Client: What is the target, and where is the site?

Consultant: It is a MIP18 family-like domain-containing protein. The site combines a partly hydrophobic helical face, a strand carrying acidic side chains, and nearby loops.

Client: The target sequence is MSEDLKKKVIEALETVTDPEIGIDVYNLGLIYDIRVVDEKTVKIAMSLTTMFCPLAATLPLMIIDVLKEKLGVDADVDIVYDPPWTPLRMTEKGRQMFKERFGYDIVEEYAKSTQEARE

The starting minibinder is QPPLPGYRIRIRRVDLPDGGYYYRFTFTKVDPDPPPVYIADLRPDKPEPEIVYGSEDKDEALEALRRWFLGQ

Structure prediction before any mutation:
């Protein structure tokens, strides 16, 4: 029951796209946790980053609306700061979508900058 | 950087009997203890949100909302 709803929630989240990046919030790794409270209520922990889009503040509202409209589910969204979002949180699918769209591997670029800071 | 450092932010939708709805923002400062809480409701058809609860100062709640929507 709760795993079935969680799968449907994930599928709905994959329709919510960051408007500048063109990649959905789930594959961007912005969704830190999905907790099914009951058959009509979920709690979502998510990050926001200003790295990609100043319109990112609307993403929680879009998530709430899509879950209500597609599934009849009420979402309670917590904005989390820890751990900070990094490109390492992207799914492999999101990483590939980014590479196809922008022509470089954001995860490799992030790893290079982190390695250079340690040297 | 988080969009509103020093705050925990919770958002949910509240549906009204007439078919309307609003988004309820709950802003909790992480310091001091007990943390001050501000609640603001945003109707999609209204130009400005309404501050419905503030444990301290409404001006601070309005500023938090402004920072949240910067760049809209």
């Amino acid at each position: 029951m709760s795993e079935d709803l969680k799968k449907k929630v994930i599928e709905a989240l994959e329709t919510v796209t960051d408007p500048e990046i063109g990649i959905d919030v789930y594959n961007l790794g912005l969704i830190y946790d999905i907790r099914v409270v009951d058959e009509k209520t979920v709690k979502i922990a998510m990050s926001l980053t200003t790295m990609f889009c100043p319109l990112a503040a609307t993403l929680p509202l879009m998530i709430i609306d899509v879950l209500k409209e597609k599934l009849g589910v009420d979402a309670d969204v917590d904005i989390v700061y820890d751990p900070p979002w990094t490109p390492l949180r992207m799914t492999e699918k999101g990483r590939q979508m980014f590479k196809e769209r922008f022509g470089y591997d954001i995860v490799e670029e992030y790893a290079k900058s982190t390695q250079e800071a340690r040297e | 950087q988080p969009p509103l450092p020093g705050y925990r932010i919770r958002i949910r939708r509240v549906d009204l009997p007439d078919g309307g709805y609003y988004y309820r923002f709950t802003f909790t400062k992480v310091d001091p203890d007990p943390p001050p809480v501000y609640i603001a409701d945003l109707r999609p058809d209204k130009p400005e949100p309404e501050i419905v609860y503030g444990s301290e100062d409404k001006d601070e709640a309005l500023e938090a909302l402004r920072r949240w929507f910067l760049g809209q």

Consultant: Structures and outcomes here all come from computation, with no assay behind them. Edited residues are always the binder's, and the partners they touch are the target's. Each candidate is compared with the reference, the best design so far.

Client: Pro5→Ala/Tyr38→Phe changes two residues without steady target contact. Is it affinity-enhancing, affinity-reducing or neutral?

Consultant: Neutral, as predicted. Neither replacement engages the target, though binder Pro3 gains a backbone hydrogen bond to Tyr81.

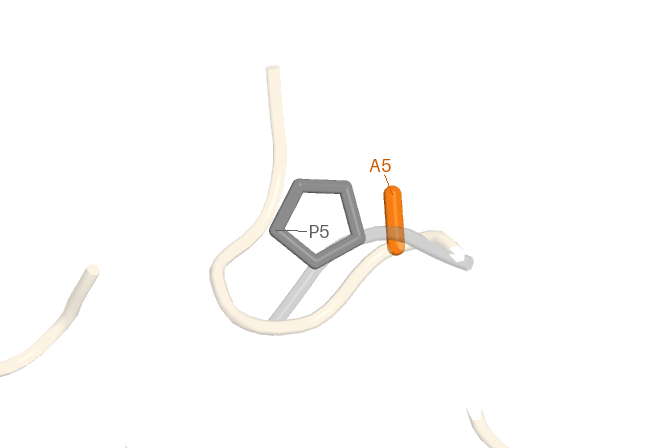
Pro5→Ala, with no target residue near enough to draw; close-ups show old side chains gray, new ones orange and target residues blue. Dashes in these pictures mark polar contacts in a single prediction; the text counts only contacts that most of the models share.

Client: In Pro5→Ala/Phe25→Val/Pro32→Val, only Phe25 has a partner, Leu61. Would this outcompete the reference?

Consultant: Plausibly not; they are modelled as evenly matched. Val25 loses Leu61, so that contact seems dispensable here.

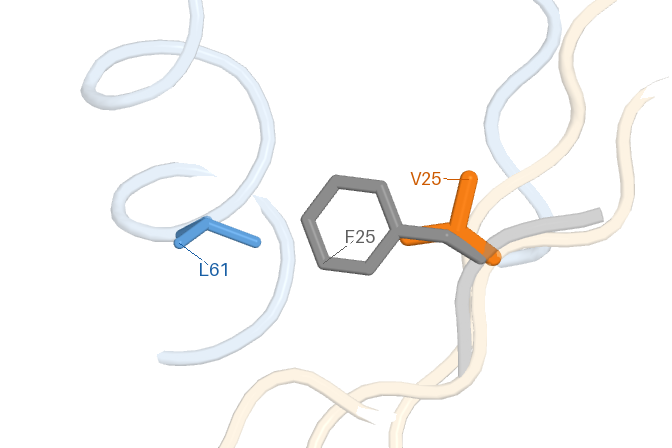
Phe25→Val beside target Leu61.

Client: Asp15 forms a salt bridge with Lys68; Tyr23 packs against Leu61 and Asp65, hydrogen-bonding to the latter. With Asp15→Leu/Tyr23→Val, would the binder hold more firmly?

Consultant: No, far less firmly, the prediction says. Leu15 has no partner and Val23 keeps only Leu61. Losing both polar links probably hurts, though their shares cannot be separated.

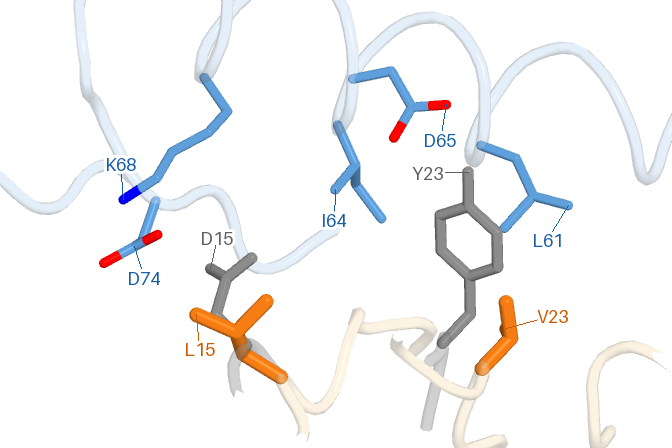
Asp15→Leu/Tyr23→Val near target Leu61, Asp65 and Lys68.

Client: Would Ser55→Asn/Trp68→Phe/Leu70→Phe strengthen the grip? Ser55 is free and Leu70 grazes Pro54. Trp68 contacts Leu48, Ala57, Pro60 and Ile79, and hydrogen-bonds to Ala57's backbone.

Consultant: No, predicted binding stays roughly level. Phe68 rests on Ala56 and Ala57 without the hydrogen bond. New packing by binder Pro3, Tyr23 and Phe25 may compensate.

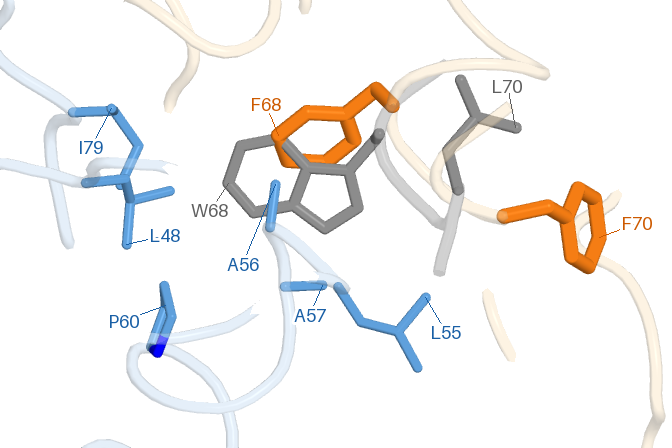
Trp68→Phe/Leu70→Phe near target Leu48, Ala56 and Ala57.

Client: Arg13 lies against Ile64 and Lys68 and pairs with Asp65; Gln72 has no partner. How would you classify Arg13→Phe/Gln72→Glu?

Consultant: Affinity-reducing, by prediction. Phe13 keeps the packing but cannot form the salt bridge, a likely cost, although Glu72 may contribute.

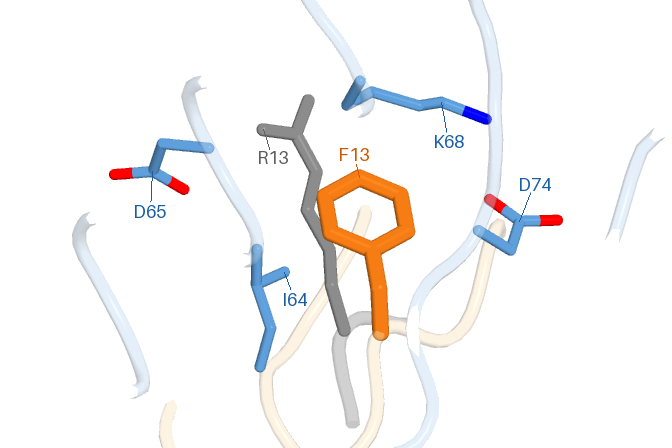
Arg13→Phe near target Ile64, Asp65 and Lys68.

Client: Would Tyr38→Phe/Trp68→Phe outcompete the reference? Of the two, only Trp68 touches the target, around Ala57.

Consultant: Probably not; the prediction is a tie. Phe68 retains Leu48, Ala57 and Ile79, suggesting a smaller ring suffices.

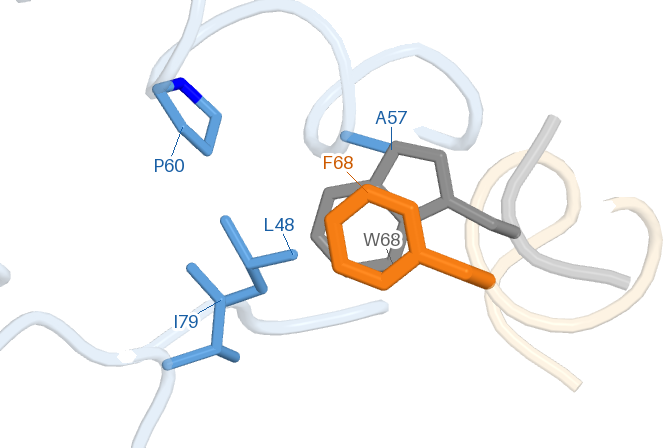
Trp68→Phe with target Leu48, Ala57, Pro60 and Ile79.

Client: Trp68→Tyr/Leu70→Phe alters that same ring and the leucine grazing Pro54. Would it hold more firmly?

Consultant: Yes, more firmly in the prediction, and it becomes the reference. Tyr68 keeps Leu48, Ala57 and the hydrogen bond to its backbone, while Phe70 has no steady partner. With fewer contacts, the gain has no evident explanation.

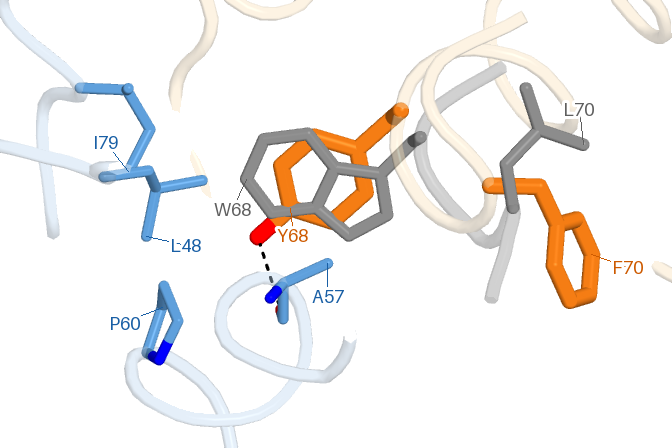
Trp68→Tyr/Leu70→Phe near target Leu48 and Ala57.

Client: Would Pro32→Val/Tyr38→Phe/Tyr68→Phe strengthen the grip? Only Tyr68 has partners, Leu48 and Ala57.

Consultant: Yes, predicted binding strengthens, and all three edits carry forward. Phe68 loses the hydrogen bond but adds Ala56; binder Pro3, Tyr23 and Phe25 gain packing, while Arg13 loses its salt bridge. Better hydrophobic fit may help, but similar contacts earlier gave a tie, so no single edit earns the credit.

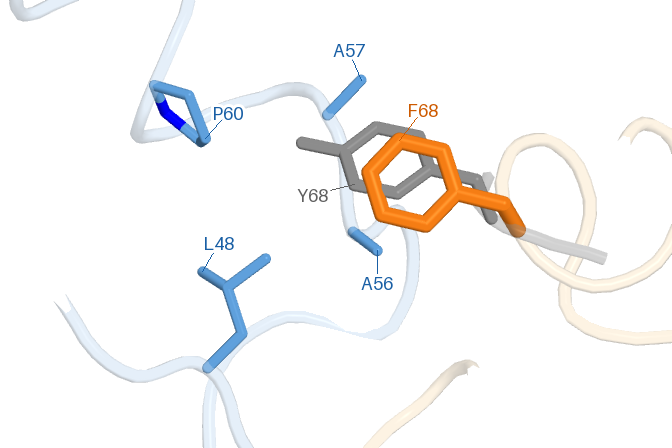
Tyr68→Phe with target Leu48, Ala56 and Ala57.

Client: Ile11 contacts Pro60, Ile64 and Ile79, and pairs backbones with Val77. Phe68 covers Leu48, Ala56 and Ala57. How does Ile11→Asp/Phe68→Gln classify?

Consultant: Strongly affinity-reducing in the prediction, with no reliable bound arrangement. Burying charged or polar groups against these hydrophobic surfaces would probably cost them their water without supplying partners.

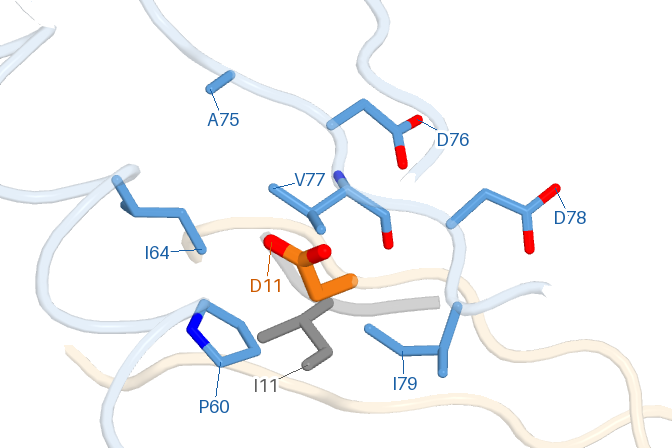
Ile11→Asp, laid onto the reference's pose, near target Pro60, Ile64 and Ile79.

Client: Tyr23 now touches Leu61, Ile64 and Asp65, and Phe25 touches Ala57 and Leu61. Would Tyr23→Leu/Phe25→Leu outcompete the reference?

Consultant: No, it is expected to lose badly. Leu23 keeps only Leu61 and Leu25 disengages. Binder Tyr21 takes over hydrogen bonding to Asp65, apparently not enough. Since shrinking Phe25 was tolerated earlier, Tyr23 is the likelier cause.

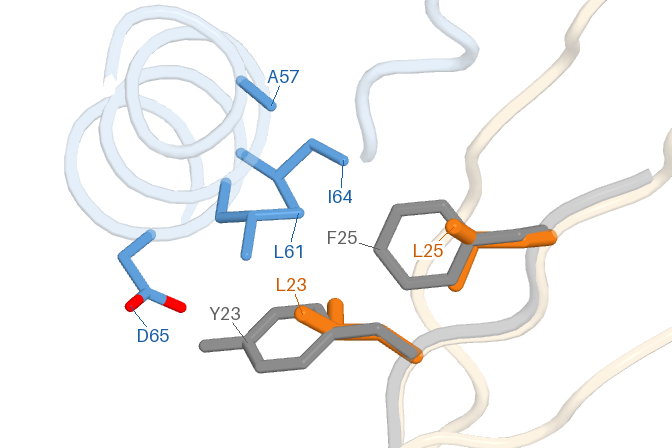
Tyr23→Leu/Phe25→Leu near target Ala57, Leu61, Ile64 and Asp65.

Client: Glu56 has no partner and Phe69 rests on Ala57. With Glu56→Met/Phe69→Tyr, is the hold firmer?

Consultant: Yes, it is computed to be firmer, making this the reference. Tyr69 still rests on Ala57, Met56 stays clear, and binder Ile11 loses Ile79. The contacts do not explain the gain.

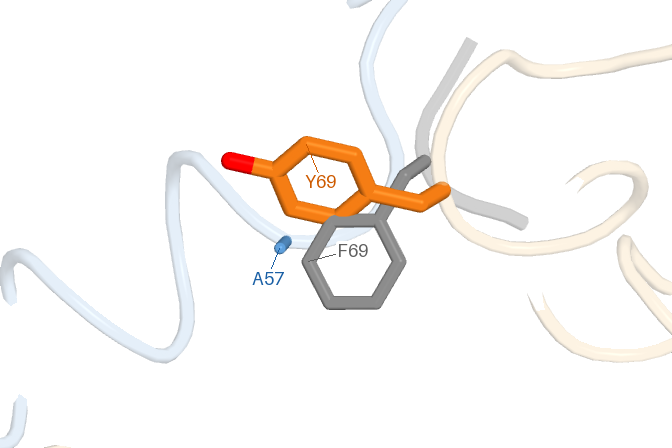
Phe69→Tyr beside target Ala57.

Client: Would Leu16→Glu/Gly20→Arg/Tyr69→Phe strengthen the grip? Only Tyr69 touches the target, at Ala57.

Consultant: No, modelled binding hardly moves. Phe69 keeps Ala57 and the new charges find no partners, so the hydroxyl seems unnecessary.

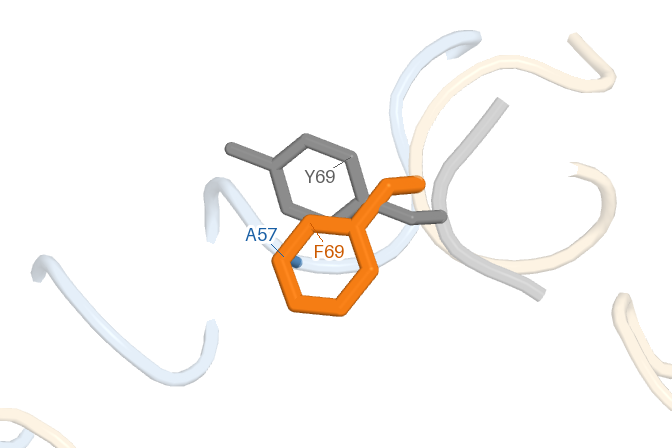
Tyr69→Phe beside target Ala57.

Client: Ile9 packs and pairs backbones with Ile79; Gly54 is free. Which class is Ile9→Pro/Gly54→Ala?

Consultant: Predicted neutral. Pro9 keeps both interactions and adds Tyr81. Proline lacks an amide hydrogen, so the bond presumably uses its carbonyl.

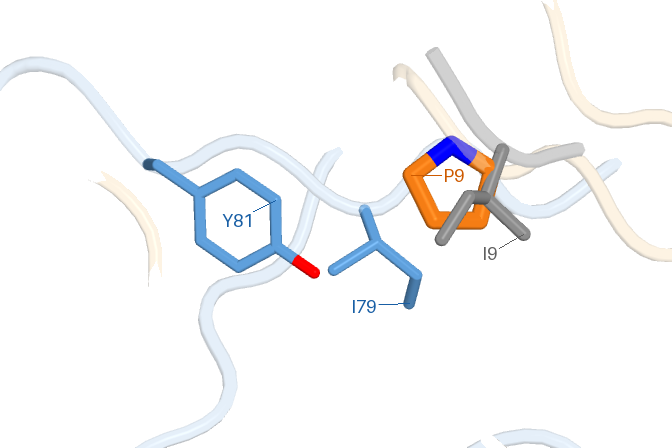
Ile9→Pro with target Ile79 and Tyr81.

Client: Neither residue in Asp31→Asn/Ala61→Val has steady target contact. Would it outcompete the reference?

Consultant: No, it is predicted to fall far behind. Neither replacement reaches the target, and modest contact shifts elsewhere do not explain this. Branched valine might disturb the binder's helix, but that is speculation.

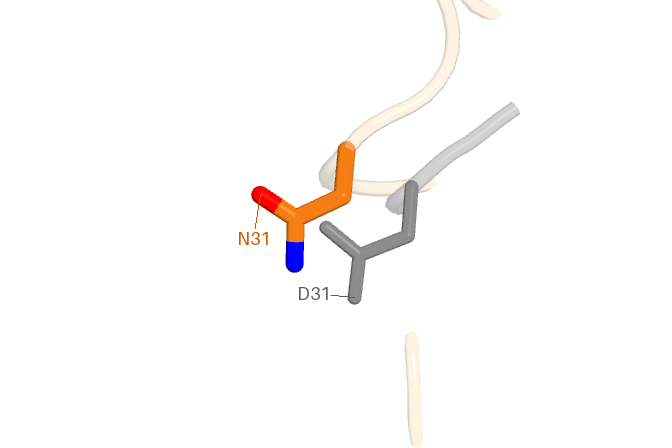
Asp31→Asn, with no target residue near enough to draw.

Client: Leu42 brushes Leu61, and Tyr69 sits on Ala57. Would Leu42→Thr/Tyr69→Trp hold more firmly?

Consultant: No, less firmly, as modelled. Thr42 loses its slight contact and Trp69 keeps Ala57. Either extra ring bulk or the lost leucine could be responsible.

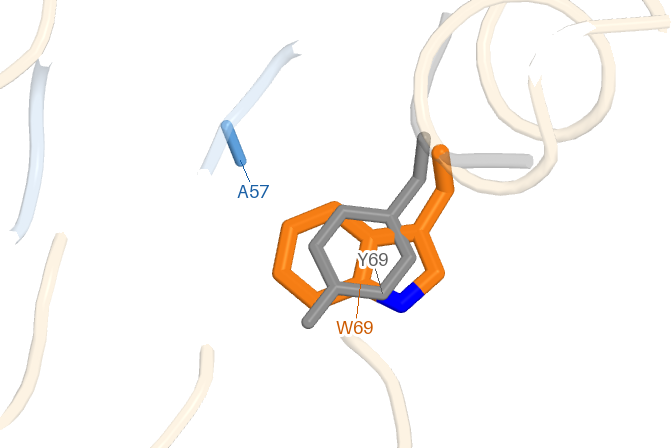
Tyr69→Trp beside target Ala57.

Client: Would Ile11→Gln/Asp15→Tyr strengthen the grip? Ile11 contacts Pro60, Ile64 and Val77's backbone; Asp15 pairs with Lys68, near the like-charged Asp74.

Consultant: No, the predicted grip weakens. Gln11 keeps Pro60 and the backbone bond but loses Ile64. Tyr15 trades the salt bridge for packing and a hydrogen bond with Asp74, which apparently cannot cover the losses.

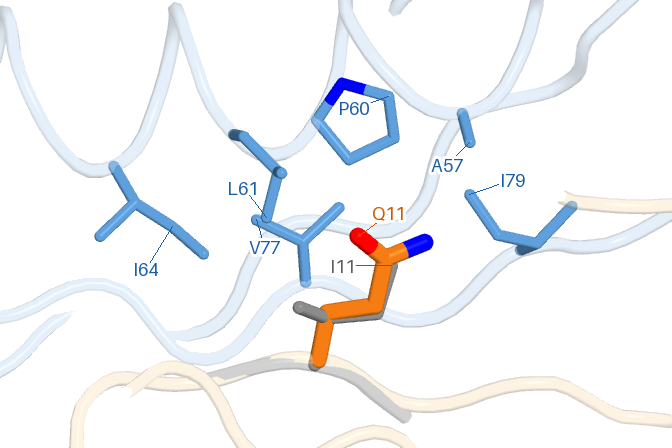
Ile11→Gln near target Pro60, Ile64 and Val77.

Client: Arg10 pairs with Asp76 and lies against Asp78, near Lys43. Phe68 covers Ala56 and Ala57. How do you classify Arg10→Tyr/Phe68→Ile?

Consultant: Predicted affinity-reducing, by a wide margin. Tyr10 keeps only Asp78, Ile68 just grazes Ala57, and binder Tyr69 loses Ala57. Both the missing charge and the missing ring plausibly matter.

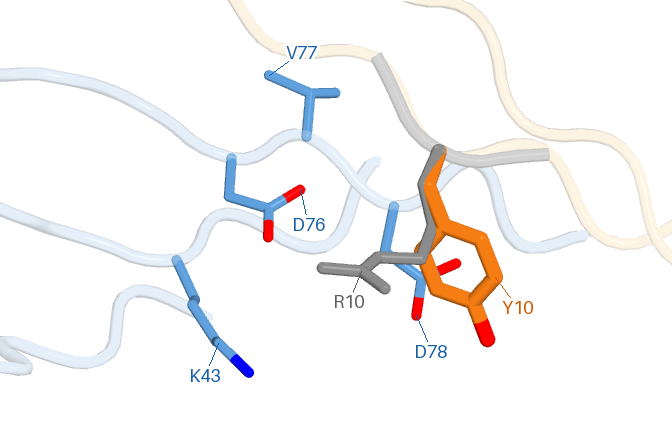
Arg10→Tyr near target Lys43, Asp76 and Asp78.

Client: Would Arg10→Glu/Phe25→Leu outcompete the reference? It changes the arginine facing Asp76 and Asp78, and the ring on Ala57.

Consultant: No, it would lose, the prediction says. Glu10 puts negative charge beside both aspartates, probably repelling them, and Leu25 loses contact.

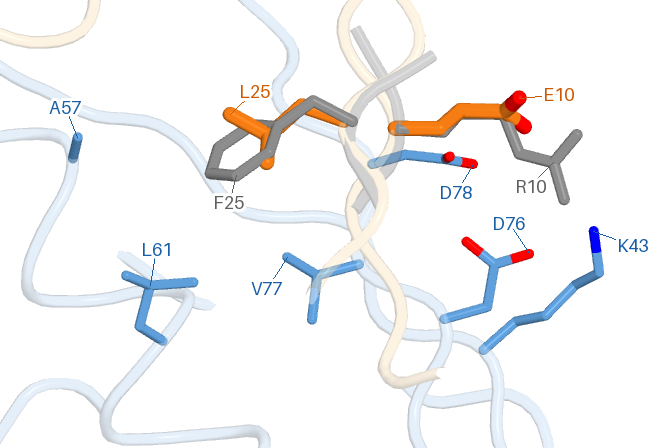
Arg10→Glu/Phe25→Leu near target Ala57, Asp76 and Asp78.

Client: Which design is best overall?

Consultant: The one carrying Pro32→Val/Tyr38→Phe/Glu56→Met/Trp68→Phe/Phe69→Tyr/Leu70→Phe, predicted to bind far better than the start, with a confidently modelled interface.

Its sequence is QPPLPGYRIRIRRVDLPDGGYYYRFTFTKVDVDPPPVFIADLRPDKPEPEIVYGSMDKDEALEALRRFYFGQ

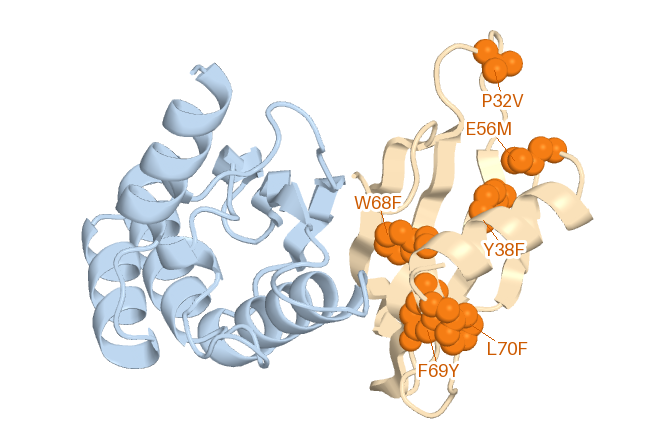
The final complex, target pale blue and binder pale orange, with side chains that differ from the start as orange spheres.

Client: What does this target want from a binder?

Consultant: The predictions favor a strand whose positions 9 and 11 pair backbones with target Ile79 and Val77, with a hydrophobic side chain at 11 against Pro60 and Ile64. Around it they favor complementary charges: binder Arg10 facing Asp76 and Asp78, Asp15 facing Lys68, and Arg13 near Asp65, though that last salt bridge comes and goes.

They also favor binder Tyr23, whose ring lies on Leu61 and Ile64 while its hydroxyl reaches Asp65, an aromatic at 68 over Ala56 and Ala57, and phenylalanine or tyrosine at 69. Avoid polar residues at 11, an acid at 10, and aliphatic replacements at 23 or 68, and do not assume positions away from the interface are free to change. Since the edits come in groups, these individual preferences remain inferences.